Scientist: The target is a bacterial AsnC family transcriptional regulator, with this sequence: MKREFQSTFDDRQAMNENLDENRNPSASSLDDMDRSILTELIKDSRITYSDLSSLVGLSRISVKERVSAMQQSGVIEKFTIQIPAKYLGKPLPVFFEIQVSPDSIQKTAEELSENPDITIVYQMTGMNCLHVHGFFTDVNDVSTFINSFLPNLSGIQAVNTQFLLKRYKAERSMMV

The starting design is a 79-residue minibinder: GVEEAMRNFEEVYRLLQERPDDEEVIRRAERALQGLINAIIYVPQGPEKAGMSPEEAEKTLEELREMFKKLLEALMAQQ

A model of the two together, with the target as the first chain:
Amino acid sequence: MKREFQSTFDDRQAMNENLDENRNPSASSLDDMDRSILTELIKDSRITYSDLSSLVGLSRISVKERVSAMQQSGVIEKFTIQIPAKYLGKPLPVFFEIQVSPDSIQKTAEELSENPDITIVYQMTGMNCLHVHGFFTDVNDVSTFINSFLPNLSGIQAVNTQFLLKRYKAERSMMV
Amino acid sequence: GVEEAMRNFEEVYRLLQERPDDEEVIRRAERALQGLINAIIYVPQGPEKAGMSPEEAEKTLEELREMFKKLLEALMAQQ
Repeated sequence: MKREFQSTFDDRQAMNENLDENRNPSASSLDDMDRSILTELIKDSRITYSDLSSLVGLSRISVKERVSAMQQSGVIEKFTIQIPAKYLGKPLPVFFEIQVSPDSIQKTAEELSENPDITIVYQMTGMNCLHVHGFFTDVNDVSTFINSFLPNLSGIQAVNTQFLLKRYKAERSMMV
Repeated sequence: GVEEAMRNFEEVYRLLQERPDDEEVIRRAERALQGLINAIIYVPQGPEKAGMSPEEAEKTLEELREMFKKLLEALMAQQ
């Protein structure tokens, strides 16, 4: 499946006006009410539509329609929870910088993304390198990942491993 | 190598116990931790390349893992 699902299924705004999907969206594509809804959902995504409607000054139906539209358009990517990895028995946070041959980097990144111990995979500019974060039970599991899991992937050329000592900030969403 | 990683651990772990707030000692400890993980990764890749029998490699890995655990715990206690 292509990652650009929004461009192939068109922005809902483009459907309204037969707008070209190459249109560069502006900050005004989210109105003030949408931004107010997102602000409250970032604080507490379990908020009821009743309470949300009271806070933003819209009818419950209007809030539901806006939230639904933002889910369909991809503005709201997903509703989920965050669980600190130590509570899953994986207290050891590790950063990997993995150099992968150009022919293999996309396939290898996709395979890494399927590993449940891996939480972040980015392809970096320049050096055909993947920026990877994961959580492990102990250093033996890290060694097994490097010595047993990674070699089964295509094109692994080098692995640099660093341990994360202190988390000062790690936010998945920007503030609205 | 493995012997260097073990020697660096022994020296820096002692220094860290004596001077836990010394930034130079802390940076040395962080480098020693990296040396230990590199050794832990390297030995299983080929004990013969490291000059070890399989039995020697397993014993060495147990020692390296314990050193890693001790050093990591000491570094995290400074946080």

Where do they meet?

Colleague: Binder helices 2 and 3 cover a hydrophobic patch made of the target's V139, I146 and F163, with L165 further along the strand. The target's polar N140, S143 and N147, and its T161 backbone, supply hydrogen bonds. All structures and outcomes here are computed, and none has experimental support.

Scientist: What does I41->Y do in the binder?

Colleague: I41 rests against the target's I146, and its backbone hydrogen-bonds to N147. The mutant underperforms the starting design in silico and is dropped. The model cannot place it reliably; perhaps the ring is too bulky here.

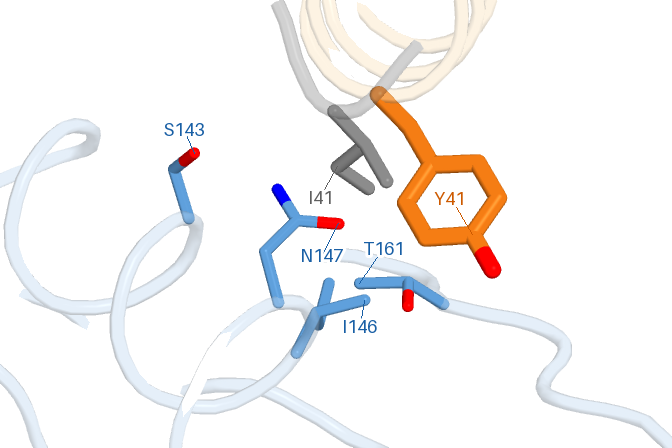
I41->Y near target S143, I146, N147 and T161, with the old side chain gray, the new one orange and target residues blue. Here and below, any dashes link polar atoms that lie close in one sampled model; the discussion ignores those that don't recur across predictions.

Scientist: And I41->P with Q45->Y?

Colleague: Besides I41, this replaces a glutamine that hydrogen-bonds to target N147. The calculation disfavors the pair, so the start remains the running best. No dependable pose emerges. Proline may distort helix 2, but either mutation could be responsible.

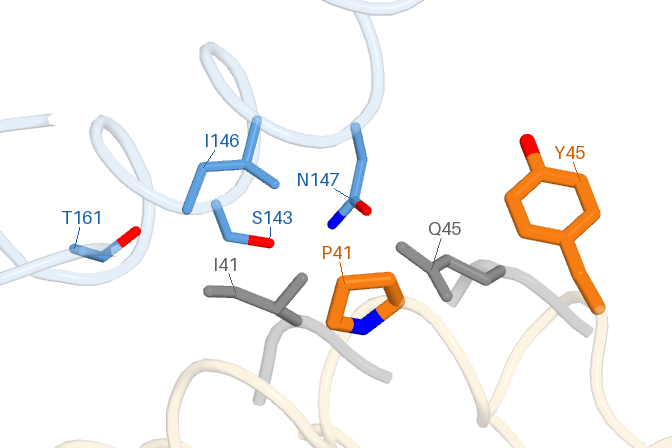
I41->P and Q45->Y beside target S143, I146, N147 and T161.

Scientist: What about I37->N?

Colleague: I37, on helix 2, lies against target V139 and F163. By the model, this mutant is less likely to bind, and I37 stays. Its placement is uncertain, probably because a polar amide is a poor partner for those hydrophobic side chains.

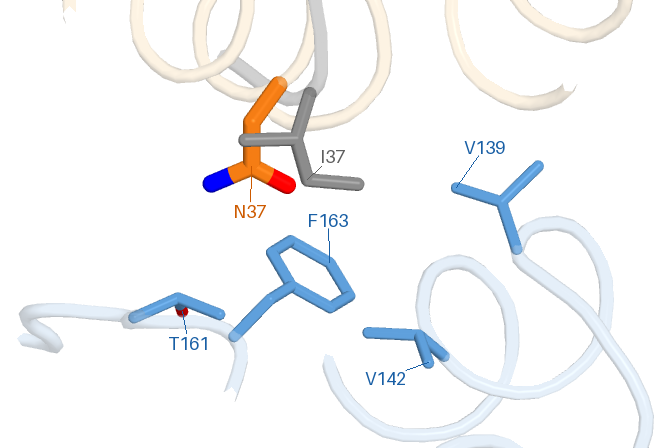
I37->N among target V139, V142, T161 and F163.

Scientist: How do E30->F and Q79->K fare together?

Colleague: E30, on helix 2, contacts target L165, while the terminal Q79 grazes K166. The calculation rates the mutant about level with the running best, so neither mutation is kept. The binder adopts a different pose, with F30 against target T161 and K79 against L165, apparently trading one arrangement for a comparable one.

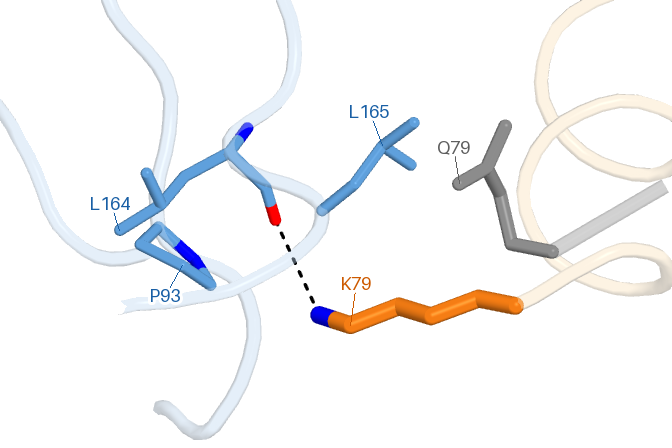
Q79->K near target P93, L164 and L165, with the old binder overlaid on the new pose.

Scientist: What about I37->F?

Colleague: This again replaces the isoleucine touching target V139 and F163. It is strongly favored by the calculation and becomes the running best. F37 keeps those partners and reaches V142 and T161. The binder's I41 gains contact with target S143, while its Q34 loses a hydrogen bond to the T161 backbone. Given the asparagine result, the site seems to reward a larger nonpolar surface.

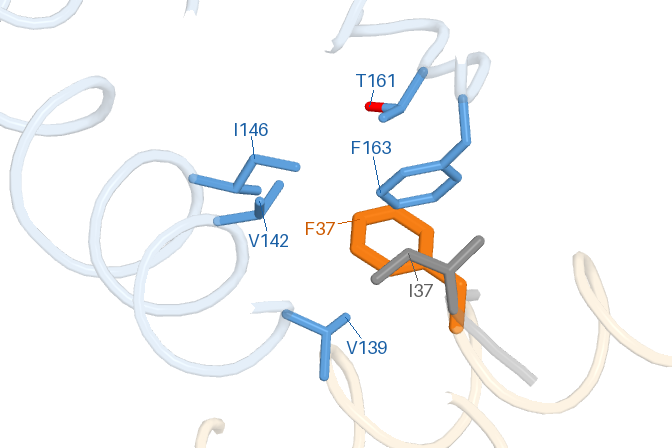
I37->F among target V139, V142, I146, T161 and F163.

Scientist: Suppose we add E30->K, F68->Y and L75->I.

Colleague: E30 and helix 3's L75 only brush target L165, whereas F68, also on helix 3, sits against V139 and F163. The mutant underperforms badly in silico and is discarded. It has no trustworthy pose. Burying tyrosine's hydroxyl could be costly, though the three effects cannot be separated.

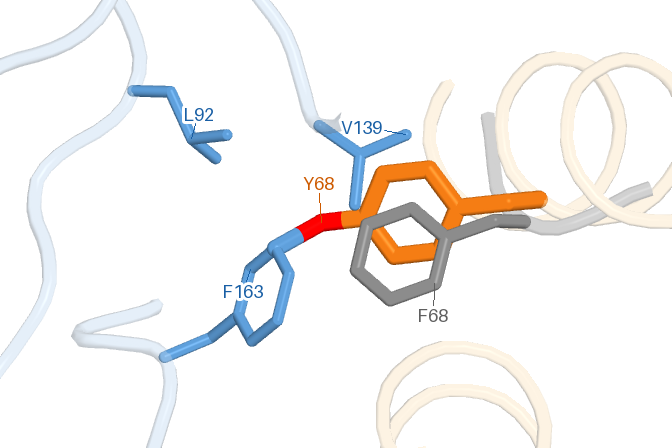
F68->Y beside target L92, V139 and F163.

Scientist: And I40->E?

Colleague: I40, on helix 2, leans on target V139. The model makes binding less likely, so isoleucine stays. E40 still touches V139, and backbone hydrogen bonds form from binder 40 to target S143 and from binder Q79 to K166. However, the binder's R65 loses its bond to N140. A charge beside the hydrophobic patch plausibly costs more than the new bonds repay.

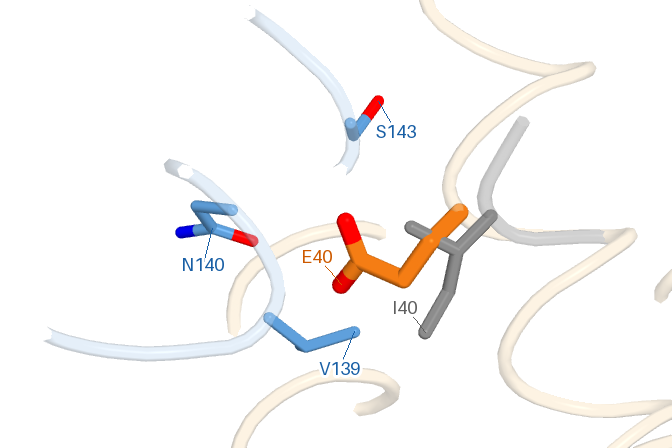
I40->E next to target V139, N140 and S143.

Scientist: What happens with I41->V, R65->M and M76->R?

Colleague: I41 currently touches target S143 and I146, with its backbone bonded to N147. On helix 3, R65 contacts V139 and hydrogen-bonds to N140, and M76 meets L165. This mutant outperforms the running best in silico and replaces it. V41 preserves isoleucine's contacts, and M65 lies against V139 and N140 without the hydrogen bond. R76 retains L165 and bonds to the target's L164 backbone. Backbone hydrogen bonds also join binder I40 to S143 and binder Q79 to K166. The added bonds may help, but no single mutation can take the credit.

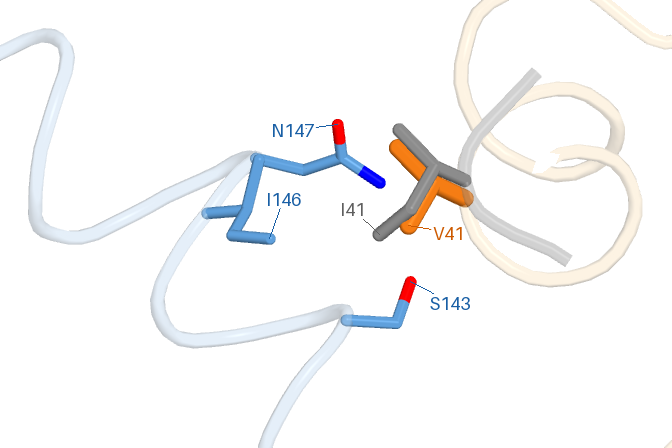
I41->V beside target S143, I146 and N147.

Scientist: And K69->E with Q79->A?

Colleague: K69, on helix 3, has no lasting target contact. Q79 lies along target L165 and K166, with that backbone bond to K166. The calculation favors the pair, and both carry forward. E69 just reaches target D138, and A79 keeps its neighbors but loses the bond. These contacts don't explain the gain.

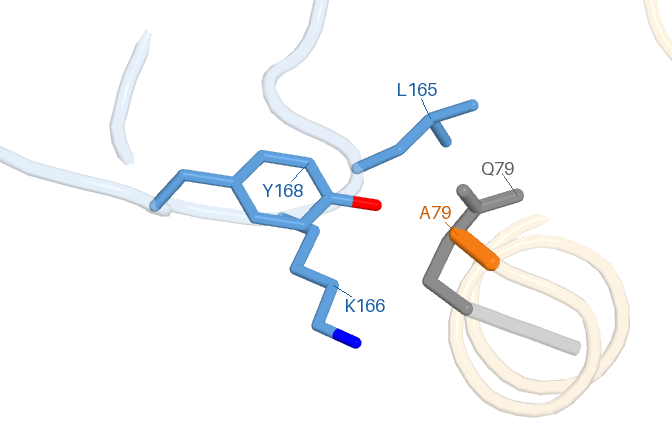
Q79->A near target L165, K166 and Y168.

Scientist: What about Q45->Y with F68->L?

Colleague: Q45 hydrogen-bonds to target N147, and F68 covers V139 and F163. By the model, this mutant is far less likely to bind, and it is set aside. No reliable complex is predicted. Leucine may underfill the ring's space, but Q45->Y also appears in an earlier disfavored pair and could contribute.

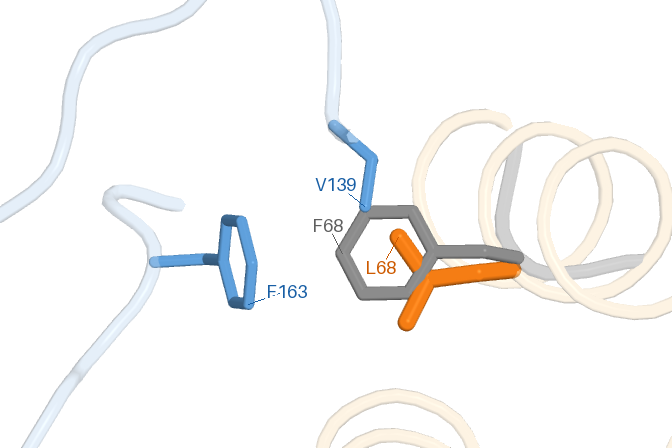
F68->L against target V139 and F163.

Scientist: How about E30->Q and P44->G?

Colleague: Both helix 2 residues are peripheral: E30 skims target L165, and P44 skims S143 and N147. The pair outperforms in silico, giving a new running best. Those light contacts persist, while binder F37 and V41 lose touch with I146, and Q45 loses its bond to N147. The contacts offer no explanation; removing proline might relieve helical strain, but that mutation isn't isolated.

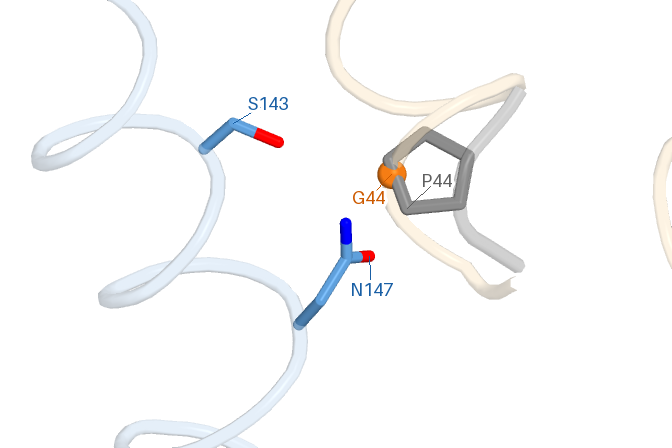
P44->G near target S143 and N147.

Scientist: And E69->D?

Colleague: E69 makes only glancing contact with target D138. The calculation shows essentially no change, so E69 stays. The shorter aspartate has no persistent target contact, suggesting that this one matters little.

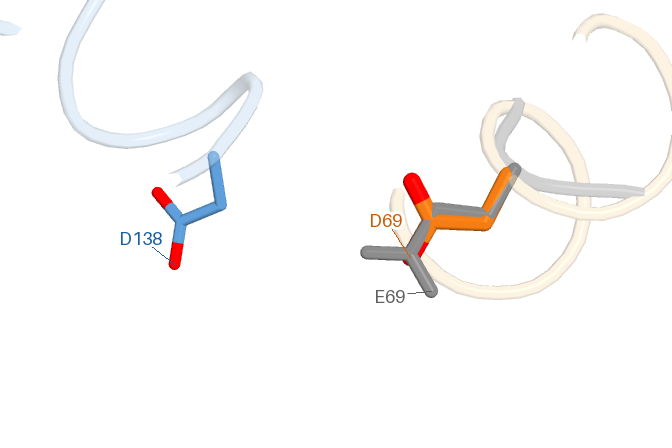
E69->D with target D138.

Scientist: What does L72->S do?

Colleague: L72, on helix 3, lightly touches target L92, F163, L164 and L165. Serine is heavily disfavored by the calculation and is not kept. It makes no steady contact, and the binder's A79 slips off L165. Leucine probably fills space between helix and target, mattering more than any one light contact suggests.

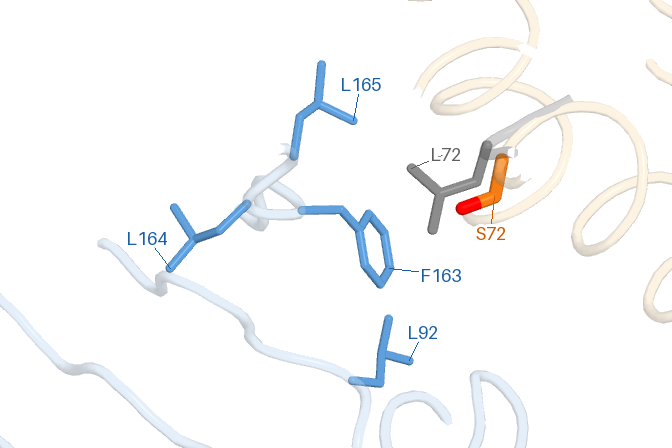
L72->S among target L92, F163, L164 and L165.

Scientist: And V41->S?

Colleague: V41 sits against target S143, with its backbone bonded to N147. Predicted binding becomes much less likely, so valine remains. S41 keeps that bond and adds another to N147, and binder L33 meets target F163, but the packing against S143 goes. A hydrogen bond apparently cannot replace a compact, branched hydrophobic side chain here.

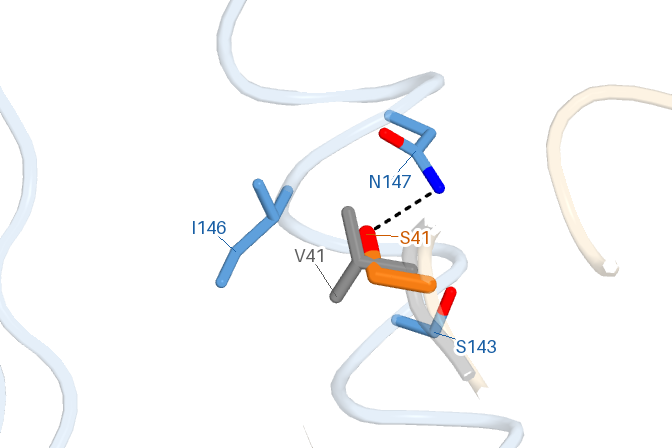
V41->S beside target S143, I146 and N147.

Scientist: What about F68->Y with E69->P?

Colleague: F68 rests on target V139 and F163, and E69 grazes D138. The mutant underperforms by a wide margin in silico and is dropped. Y68 keeps the same partners, P69 has no stable target contact, and binder F37 and V41 regain I146. A buried hydroxyl, a proline disturbing helix 3, or both could be the cause.

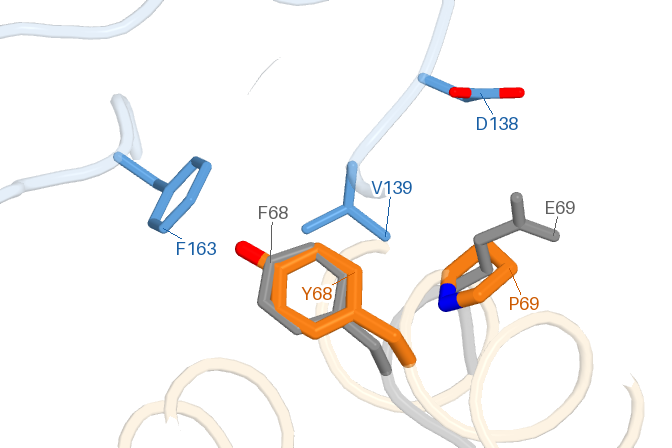
F68->Y and E69->P near target D138, V139 and F163.

Scientist: Which design is best overall?

Colleague: The one carrying E30->Q, I37->F, I41->V, P44->G, R65->M, K69->E, M76->R and Q79->A. The calculation greatly favors it over the start and predicts its interface with confidence. Its sequence is: GVEEAMRNFEEVYRLLQERPDDEEVIRRAQRALQGLFNAIVYVGQGPEKAGMSPEEAEKTLEELMEMFEKLLEALRAQA

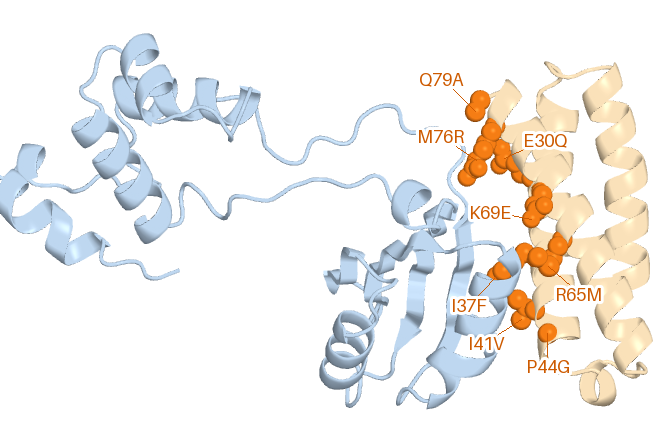
The final complex, with the target pale blue, the binder pale orange and side chains that differ from the start as orange spheres.

Scientist: So what does this target want from a binder?

Colleague: The predictions favor hydrophobic cover over the target's V139 and F163. Single mutations give the clearest evidence: the binder does best with phenylalanine at 37, nonpolar side chains such as I40 and L72, and a compact, branched residue at 41, against target S143 with its backbone bonded to N147. F68 covers the same patch and looks worth keeping, though it only ever changes alongside other residues.

Around that core, the favored design sets M65 against target D138, V139 and N140, R76 against L165 with a bond to the L164 backbone, and A79 beside L165 and K166. These arrive in combinations, so their individual value is uncertain.

The predictions disfavor the polar or charged replacements at binder 37, 40, 41 and 72, tyrosine at 41, and the combinations containing proline at 41 or 69 or tyrosine at 45 or 68. In these models, extra hydrogen bonds do not make up for losing a hydrophobic side chain from the core.